Interviewer: The target is an XdhC family protein from Nannocystis, possibly a single domain of it: MSRRLSLSTANLAIFTAVTAVLDGVDRRSAALATVIARTGSAPQVIGARLLLHDDGQLRGTVGGGAIEAQVLAACRAVLDDRLPRRIAAHLVRDLGMCCGGSMEVFIEHLEPPRAEAHA

The starting binder is a nanobody, numbered sequentially like the target: QVQLQESGGGLVQSGGSLRLSCAASRNIFDFIGIGWYRQAPGNQRELVASIYIDGSTNYVDSVKGRFTISRDIAENTVYLQMNSLNPEDTAVYYCKGELLRGSRLVDYWGKGTQVTVSS

Computed backbone of the complex, before any changes:
Amino acid sequence: MSRRLSLSTANLAIFTAVTAVLDGVDRRSAALATVIARTGSAPQVIGARLLLHDDGQLRGTVGGGAIEAQVLAACRAVLDDRLPRRIAAHLVRDLGMCCGGSMEVFIEHLEPPRAEAHA
Amino acid sequence: QVQLQESGGGLVQSGGSLRLSCAASRNIFDFIGIGWYRQAPGNQRELVASIYIDGSTNYVDSVKGRFTISRDIAENTVYLQMNSLNPEDTAVYYCKGELLRGSRLVDYWGKGTQVTVSS
């Protein structure tokens, strides 16, 4: 199964925003969440993305509901300490059994290049 | 109608302790996270400690080992236990909660409570 084409097409707005942060055009930092694995009947697809800027602006989704709230909390934690995280997020009715749904999410910190102090 | 109300501030001698309370007008689990921030005169407001929906916490390095954030879910209250206080901790302490509103995390702030540490 090719993963290359689905990422670029589905995530254009997110990749554009990521590039703007990394180029320094956007001076906000951000947390980028990516679904990297799933089990059971989880509604999210691998490669789904969510980007949270440090001012609260949100782009994309990883499925909504309580599972997305868990991911957003992890994104805020990443913004607070600048350390990457991998979390396991579970559907509300899934109490850790294989019959429910879960997903693994990798969250990374993005920040613009430092501005030159004597530019 | 989201309201956060801080209490527990005051004057304390260096080496002393205080416990701040942040009472929320709604279920603590409606917030993706609740944090304490502080602002000394002439400075920017800075993060002190956060507790997230999953119960995990973050602390700024200068308070690690001295401050503890916790929550009482039944009372919809978040606490900041502050031990070994020093004059550098003098500031107005604010409680902040974040809620998802549409495509944006929105910050809600309390009015603040003054903490003054005398030498």

Designer: All the structures and binding effects here are computed rather than measured.

Interviewer: The first step is L100F, in the binder's CDR3, where the leucine rests against the target's helical residue L72. What happens?

Designer: Computed binding goes down sharply, and the variant has no reliable predicted position on the target. The rigid ring may not fit where the leucine does. The starting design remains the parent, the best so far, on which each edit is made.

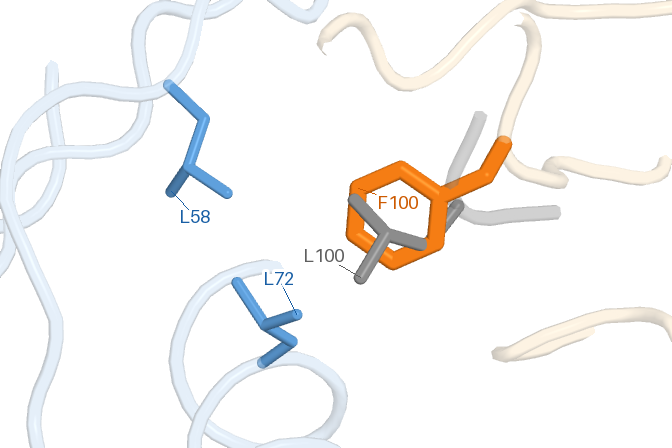
L100F beside target L58 and L72, with the old side chain gray, the new one orange and the target's residues blue. Dashes in these pictures mark polar contacts in a single prediction; the text follows the consensus of the predictions, so the two can differ.

Interviewer: What about Y52N in CDR2? The tyrosine lies against target R76 and A77 and hydrogen-bonds to D80.

Designer: Predicted affinity falls a long way, and the binding arrangement becomes uncertain. Asparagine can form hydrogen bonds, but it probably cannot replace the broad surface that the ring lays across this helix.

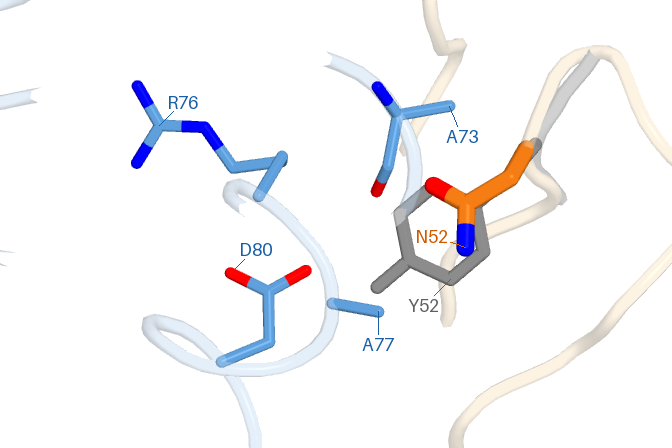
Y52N, overlaid on the parent's pose, with target A73, R76, A77 and D80.

Interviewer: Next come N58T and R104M together. Binder N58, in CDR2, hydrogen-bonds to the backbone of target A77 and touches D81. R104, in CDR3, contacts target G56 and makes a salt bridge and a hydrogen bond with D55, the latter to its backbone.

Designer: The pair is superior by the score and becomes the parent. Binder T58 only grazes target D81 and R85, while M104 lies along G56 and Q57. The lost polar bonds seem dispensable, perhaps because water competes for them, but neither edit can be credited separately.

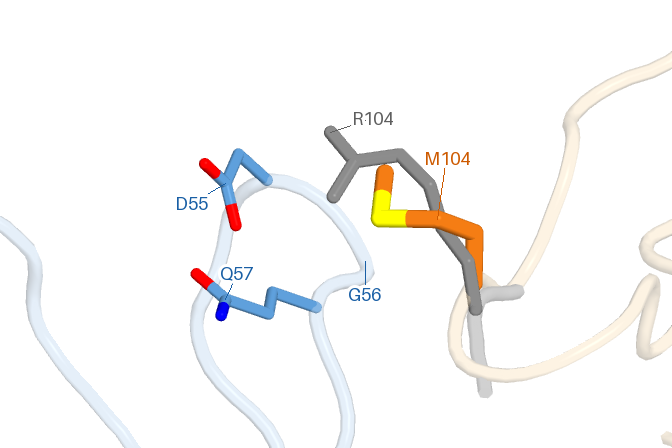
R104M with target D55, G56 and Q57.

Interviewer: How does S50A fare? That CDR2 serine only brushes target D80.

Designer: Computed binding goes down, so serine stays. Alanine brushes D80 too, and the contacts don't explain the difference. A hydroxyl may simply be a better neighbour for the carboxylate than a methyl group is.

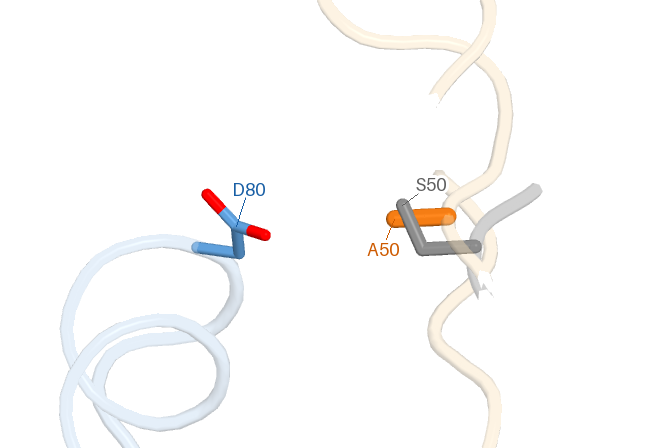
S50A beside target D80.

Interviewer: And L105H, in CDR3? The leucine touches target L52, and its backbone hydrogen-bonds to the backbone of target G56.

Designer: It is far inferior by the score, with no dependable model of the complex. A polar ring is probably a poor substitute for leucine against the hydrophobic side chain of target L52.

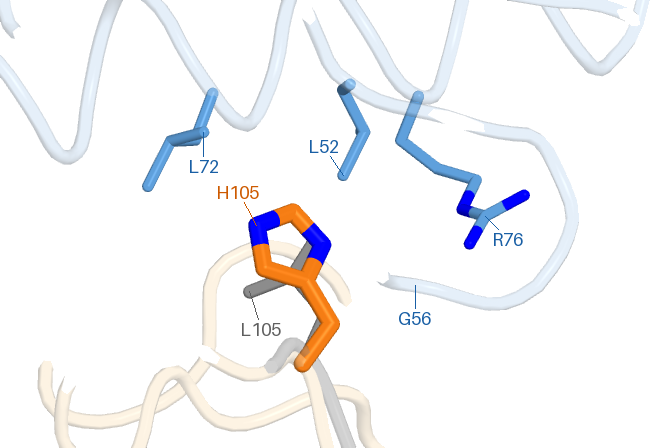
L105H, overlaid on the parent's pose, with target L52, G56, L72 and R76.

Interviewer: Binder S103, also in CDR3, makes a backbone-to-backbone hydrogen bond with L58 in a target strand. What does S103F do?

Designer: Predicted affinity falls. The backbone bond survives, but the ring finds no new contact. It may be adding hydrophobic surface without burying it.

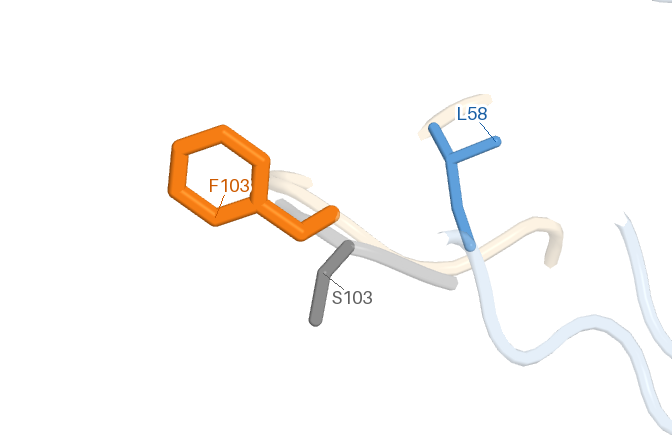
S103F beside target L58.

Interviewer: Now I32S with Y52I. The CDR1 isoleucine sits against target L72 and A73, and the tyrosine covers R76 and A77 while bonding to D80.

Designer: Computed binding goes down steeply, and the prediction cannot place the nanobody with confidence. Both edits shrink side chains that face the same helix, which plausibly leaves it poorly covered. Their separate shares of the loss are unknown.

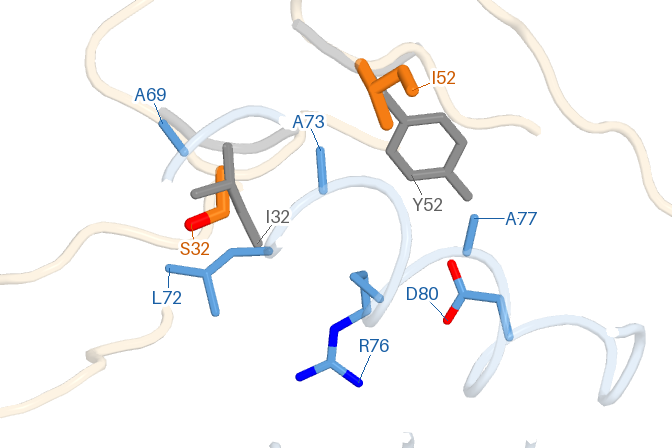
Y52I and I32S, overlaid on the parent's pose, with target A69, L72, A73, R76, A77 and D80.

Interviewer: What of L105F, again replacing the leucine that touches target L52 and bonds to the G56 backbone?

Designer: Predicted affinity falls heavily. Yet F105 keeps the backbone bond and touches target L52, G56 and L72, while binder M104 gains contact with D55. Those contacts don't account for the loss. Together with the histidine result, it suggests that a ring is the wrong shape here, even a hydrophobic one.

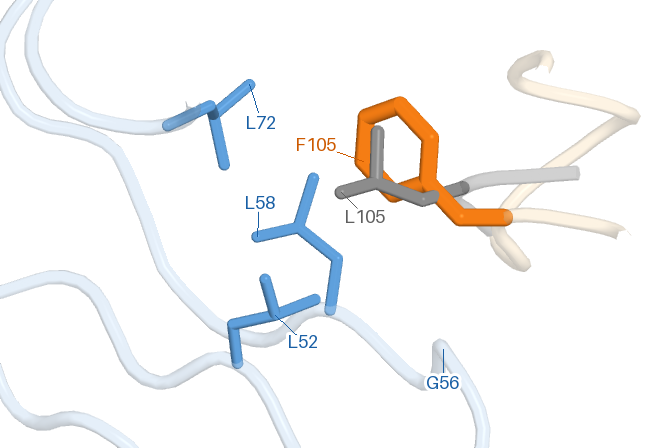
L105F among target L52, G56, L58 and L72.

Interviewer: S103D puts a negative charge on the serine position whose backbone pairs with target L58. What is the effect?

Designer: Computed binding is about unchanged, and the parent is kept. The backbone bond persists, and elsewhere binder I53 comes into contact with target Q70. Aspartate finds no partner of its own, so a small polar side chain seems tolerated without contributing much.

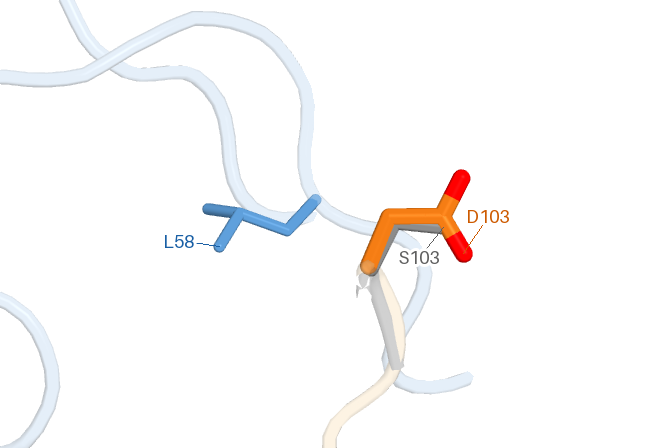
S103D beside target L58.

Interviewer: And S103V, at that same backbone contact with target L58?

Designer: That one is inferior by the score. Valine also keeps the backbone bond and adds nothing, so the contacts don't distinguish it from serine. As with phenylalanine, a hydrophobic group with nothing to rest against may be the cost.

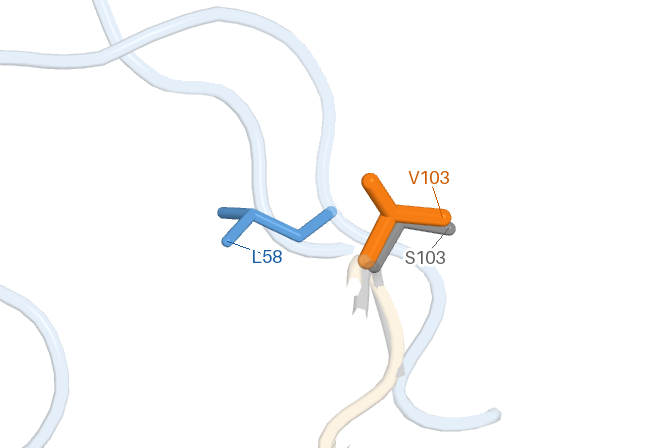
S103V beside target L58.

Interviewer: Y52N comes up again, now in the parent carrying T58 and M104. The tyrosine still meets target R76, A77 and D80.

Designer: Predicted affinity again falls sharply, and no trustworthy pose emerges. The edits at binder positions 58 and 104 apparently do not make up for losing the ring.

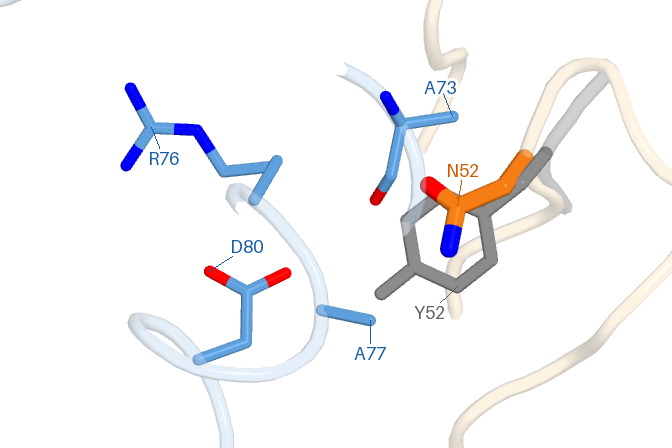
Y52N, overlaid on this parent's pose, with target A73, R76, A77 and D80.

Interviewer: What about L105N, which swaps the leucine beside target L52 and G56 for an amide of similar size?

Designer: Computed binding goes down by a wide margin, and the placement on the target is uncertain. Similar size is evidently not enough. The position probably needs leucine's nonpolar character as well as its shape.

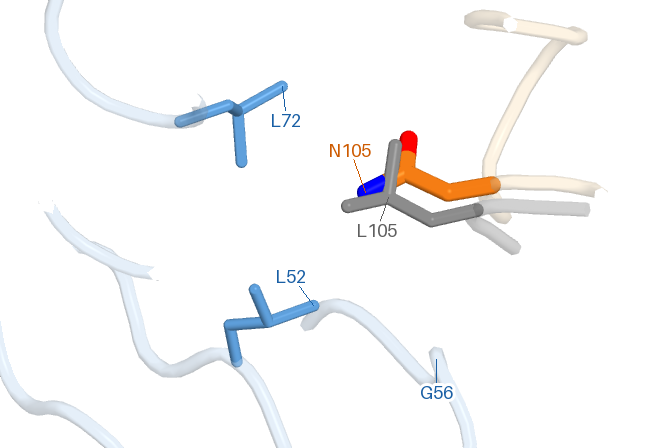
L105N, overlaid on the parent's pose, with target L52, G56 and L72.

Interviewer: Y52M puts a flexible, hydrophobic chain where the tyrosine lies on target R76 and A77 and bonds to D80. How does it compare?

Designer: By the score it is much inferior, again without a reliable pose. Hydrophobicity alone doesn't seem to suffice. A flat, rigid ring may cover the helix in a way that methionine cannot.

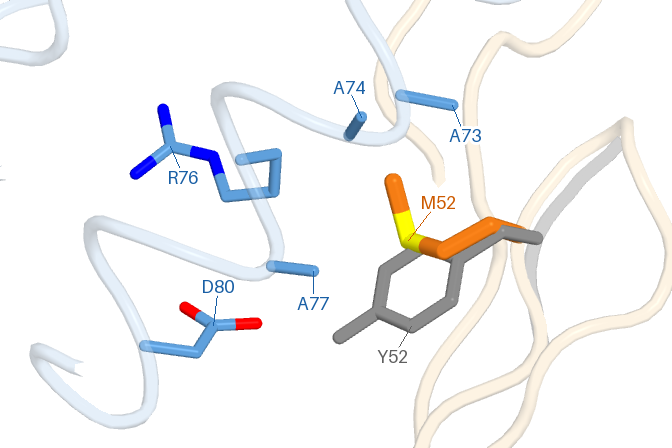
Y52M, overlaid on the parent's pose, with target A73, A74, R76, A77 and D80.

Interviewer: Then S103R, where the serine's only contact is that backbone bond to target L58.

Designer: Predicted affinity rises, and this becomes the parent. R103 keeps the backbone bond, lies against target L58 and hydrogen-bonds to the backbone of G60. Elsewhere, binder S50 now bonds to target D80, and binder T58 settles against D81. Arginine likely succeeds by combining a long stem for packing with a polar tip, reaching partners that serine, aspartate, valine and phenylalanine do not engage.

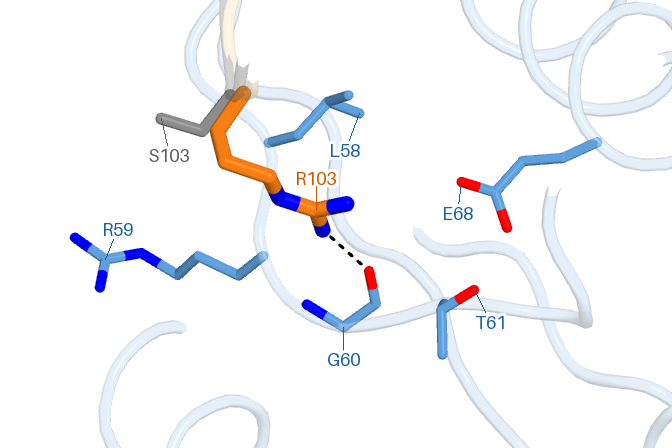
S103R with target L58, R59, G60, T61 and E68.

Interviewer: What does Y52R do, in place of the tyrosine that contacts target R76, A77 and D80?

Designer: Computed binding goes down a great deal. R52 touches target A73 and A77, but loses the R76 contact and the D80 bond, and brings its positive charge near target R85. Binder T58 also loses contact with D81, and L100 with L72. Charge repulsion and the missing ring could both contribute.

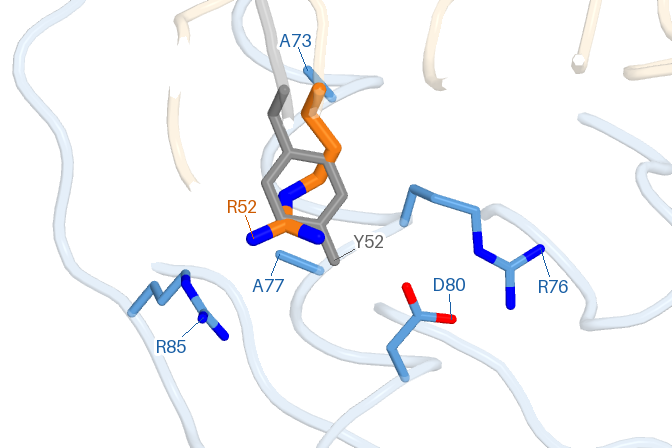
Y52R with target A73, R76, A77, D80 and R85.

Interviewer: And Y52F? That keeps the ring lying on target R76 and A77 and removes the hydroxyl that bonds to D80.

Designer: Computed binding goes up, making this the parent. F52 spans target A73, R76 and A77. Binder T58 leaves D81 to sit against A77 and D80, and now hydrogen-bonds to D80. The ring therefore seems to be what matters at binder position 52, while the nearby S50 and T58 can satisfy the carboxylate.

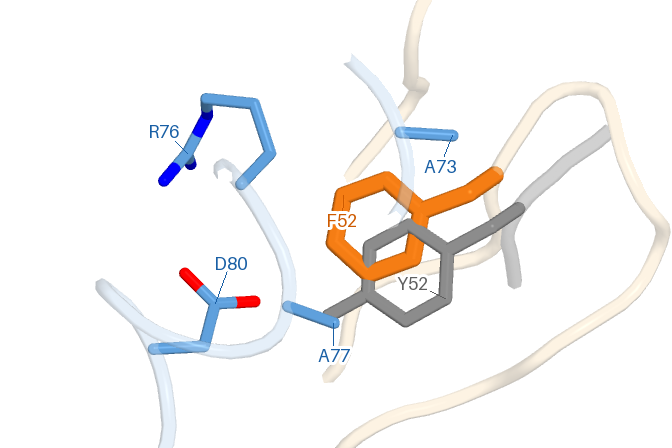
Y52F with target A73, R76, A77 and D80.

Interviewer: In this parent, L105 touches target L52, G56 and R76 and retains its backbone bond to G56. What happens with L105E?

Designer: Predicted affinity falls steeply, and the complex is no longer modelled with confidence. Glutamate could in principle pair with R76, but placing a charge against target L52 probably costs more than that could return.

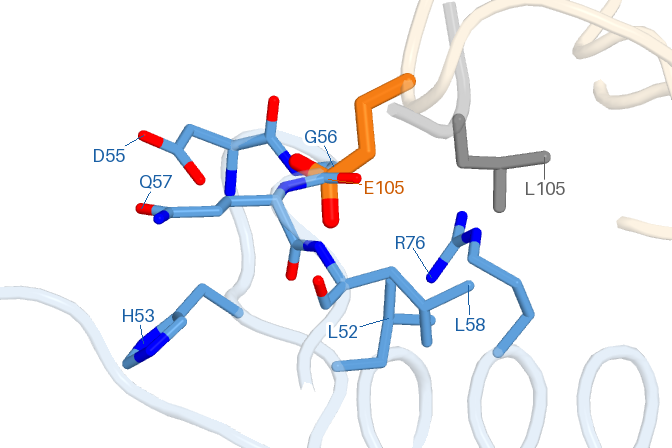
L105E, overlaid on the parent's pose, with target L52, H53, D55, G56, Q57, L58 and R76.

Interviewer: Now F52Y with R103Y. The phenylalanine covers target A73, R76 and A77. The arginine lies against target L58 and bonds to the backbones of L58 and G60.

Designer: The pair is far inferior by the score, so the parent stands. Y52 regains its bond to D80 but loses A73, and Y103 keeps only the backbone bond to target L58. Binder T58 loses its A77 contact and its D80 bond, and L105 no longer touches R76. We already know that tyrosine at 52 trails phenylalanine, and losing the arginine's contacts probably deepens the drop.

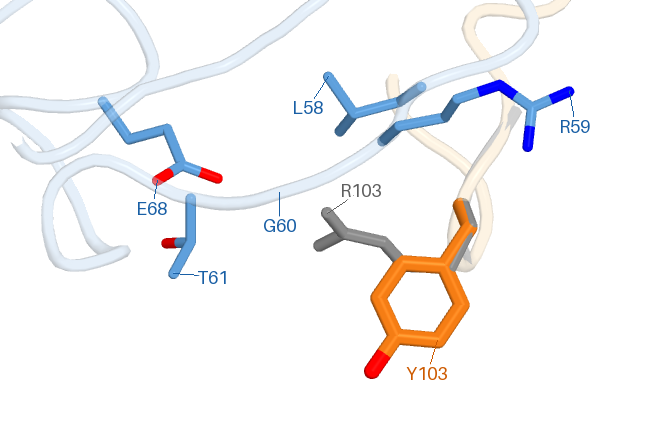
R103Y with target L58, R59, G60, T61 and E68.

Interviewer: Which design comes out best overall?

Designer: The one carrying Y52F, N58T, S103R and R104M. Its predicted affinity is far above that of the start, and its interface is modelled confidently, though whether it really binds is unknown.

Its sequence is: QVQLQESGGGLVQSGGSLRLSCAASRNIFDFIGIGWYRQAPGNQRELVASIFIDGSTTYVDSVKGRFTISRDIAENTVYLQMNSLNPEDTAVYYCKGELLRGRMLVDYWGKGTQVTVSS

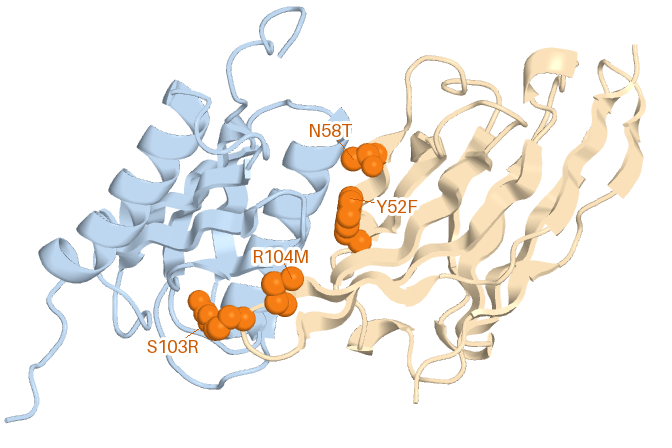
The whole final complex, with the target pale blue, the binder pale orange and the side chains that differ from the start as orange spheres.

Interviewer: So what does this target want from a binder?

Designer: The predictions favor covering both a helix and the neighbouring strand. On the helix, they favor an aromatic ring at binder position 52, preferably phenylalanine, across target A73, R76 and A77. Binder I32 adds nonpolar contact with A69, L72 and A73. The hydroxyls of binder S50 and T58 suit target D80, which framework L47 also touches. Binder E98 makes a salt bridge with target R76, while K96 leaves a like charge nearby, though neither position is varied here.

Along the strand, they favor CDR3 backbone bonds from binder 103 to target L58 and from binder 105 to target G56. Position 103 does best with arginine, which reaches the G60 backbone, and position 105 with leucine, which fits against target L52. Methionine at 104 lies along target G56 and Q57, although its benefit is seen only together with T58.

The changes to avoid are non-aromatic residues at binder 52, rings or polar groups at 105, hydrophobic side chains that find no partner at 103, phenylalanine at 100 and alanine at 50. Extra contacts alone do not guarantee higher predicted affinity; the shape and polarity of each side chain appear to matter more.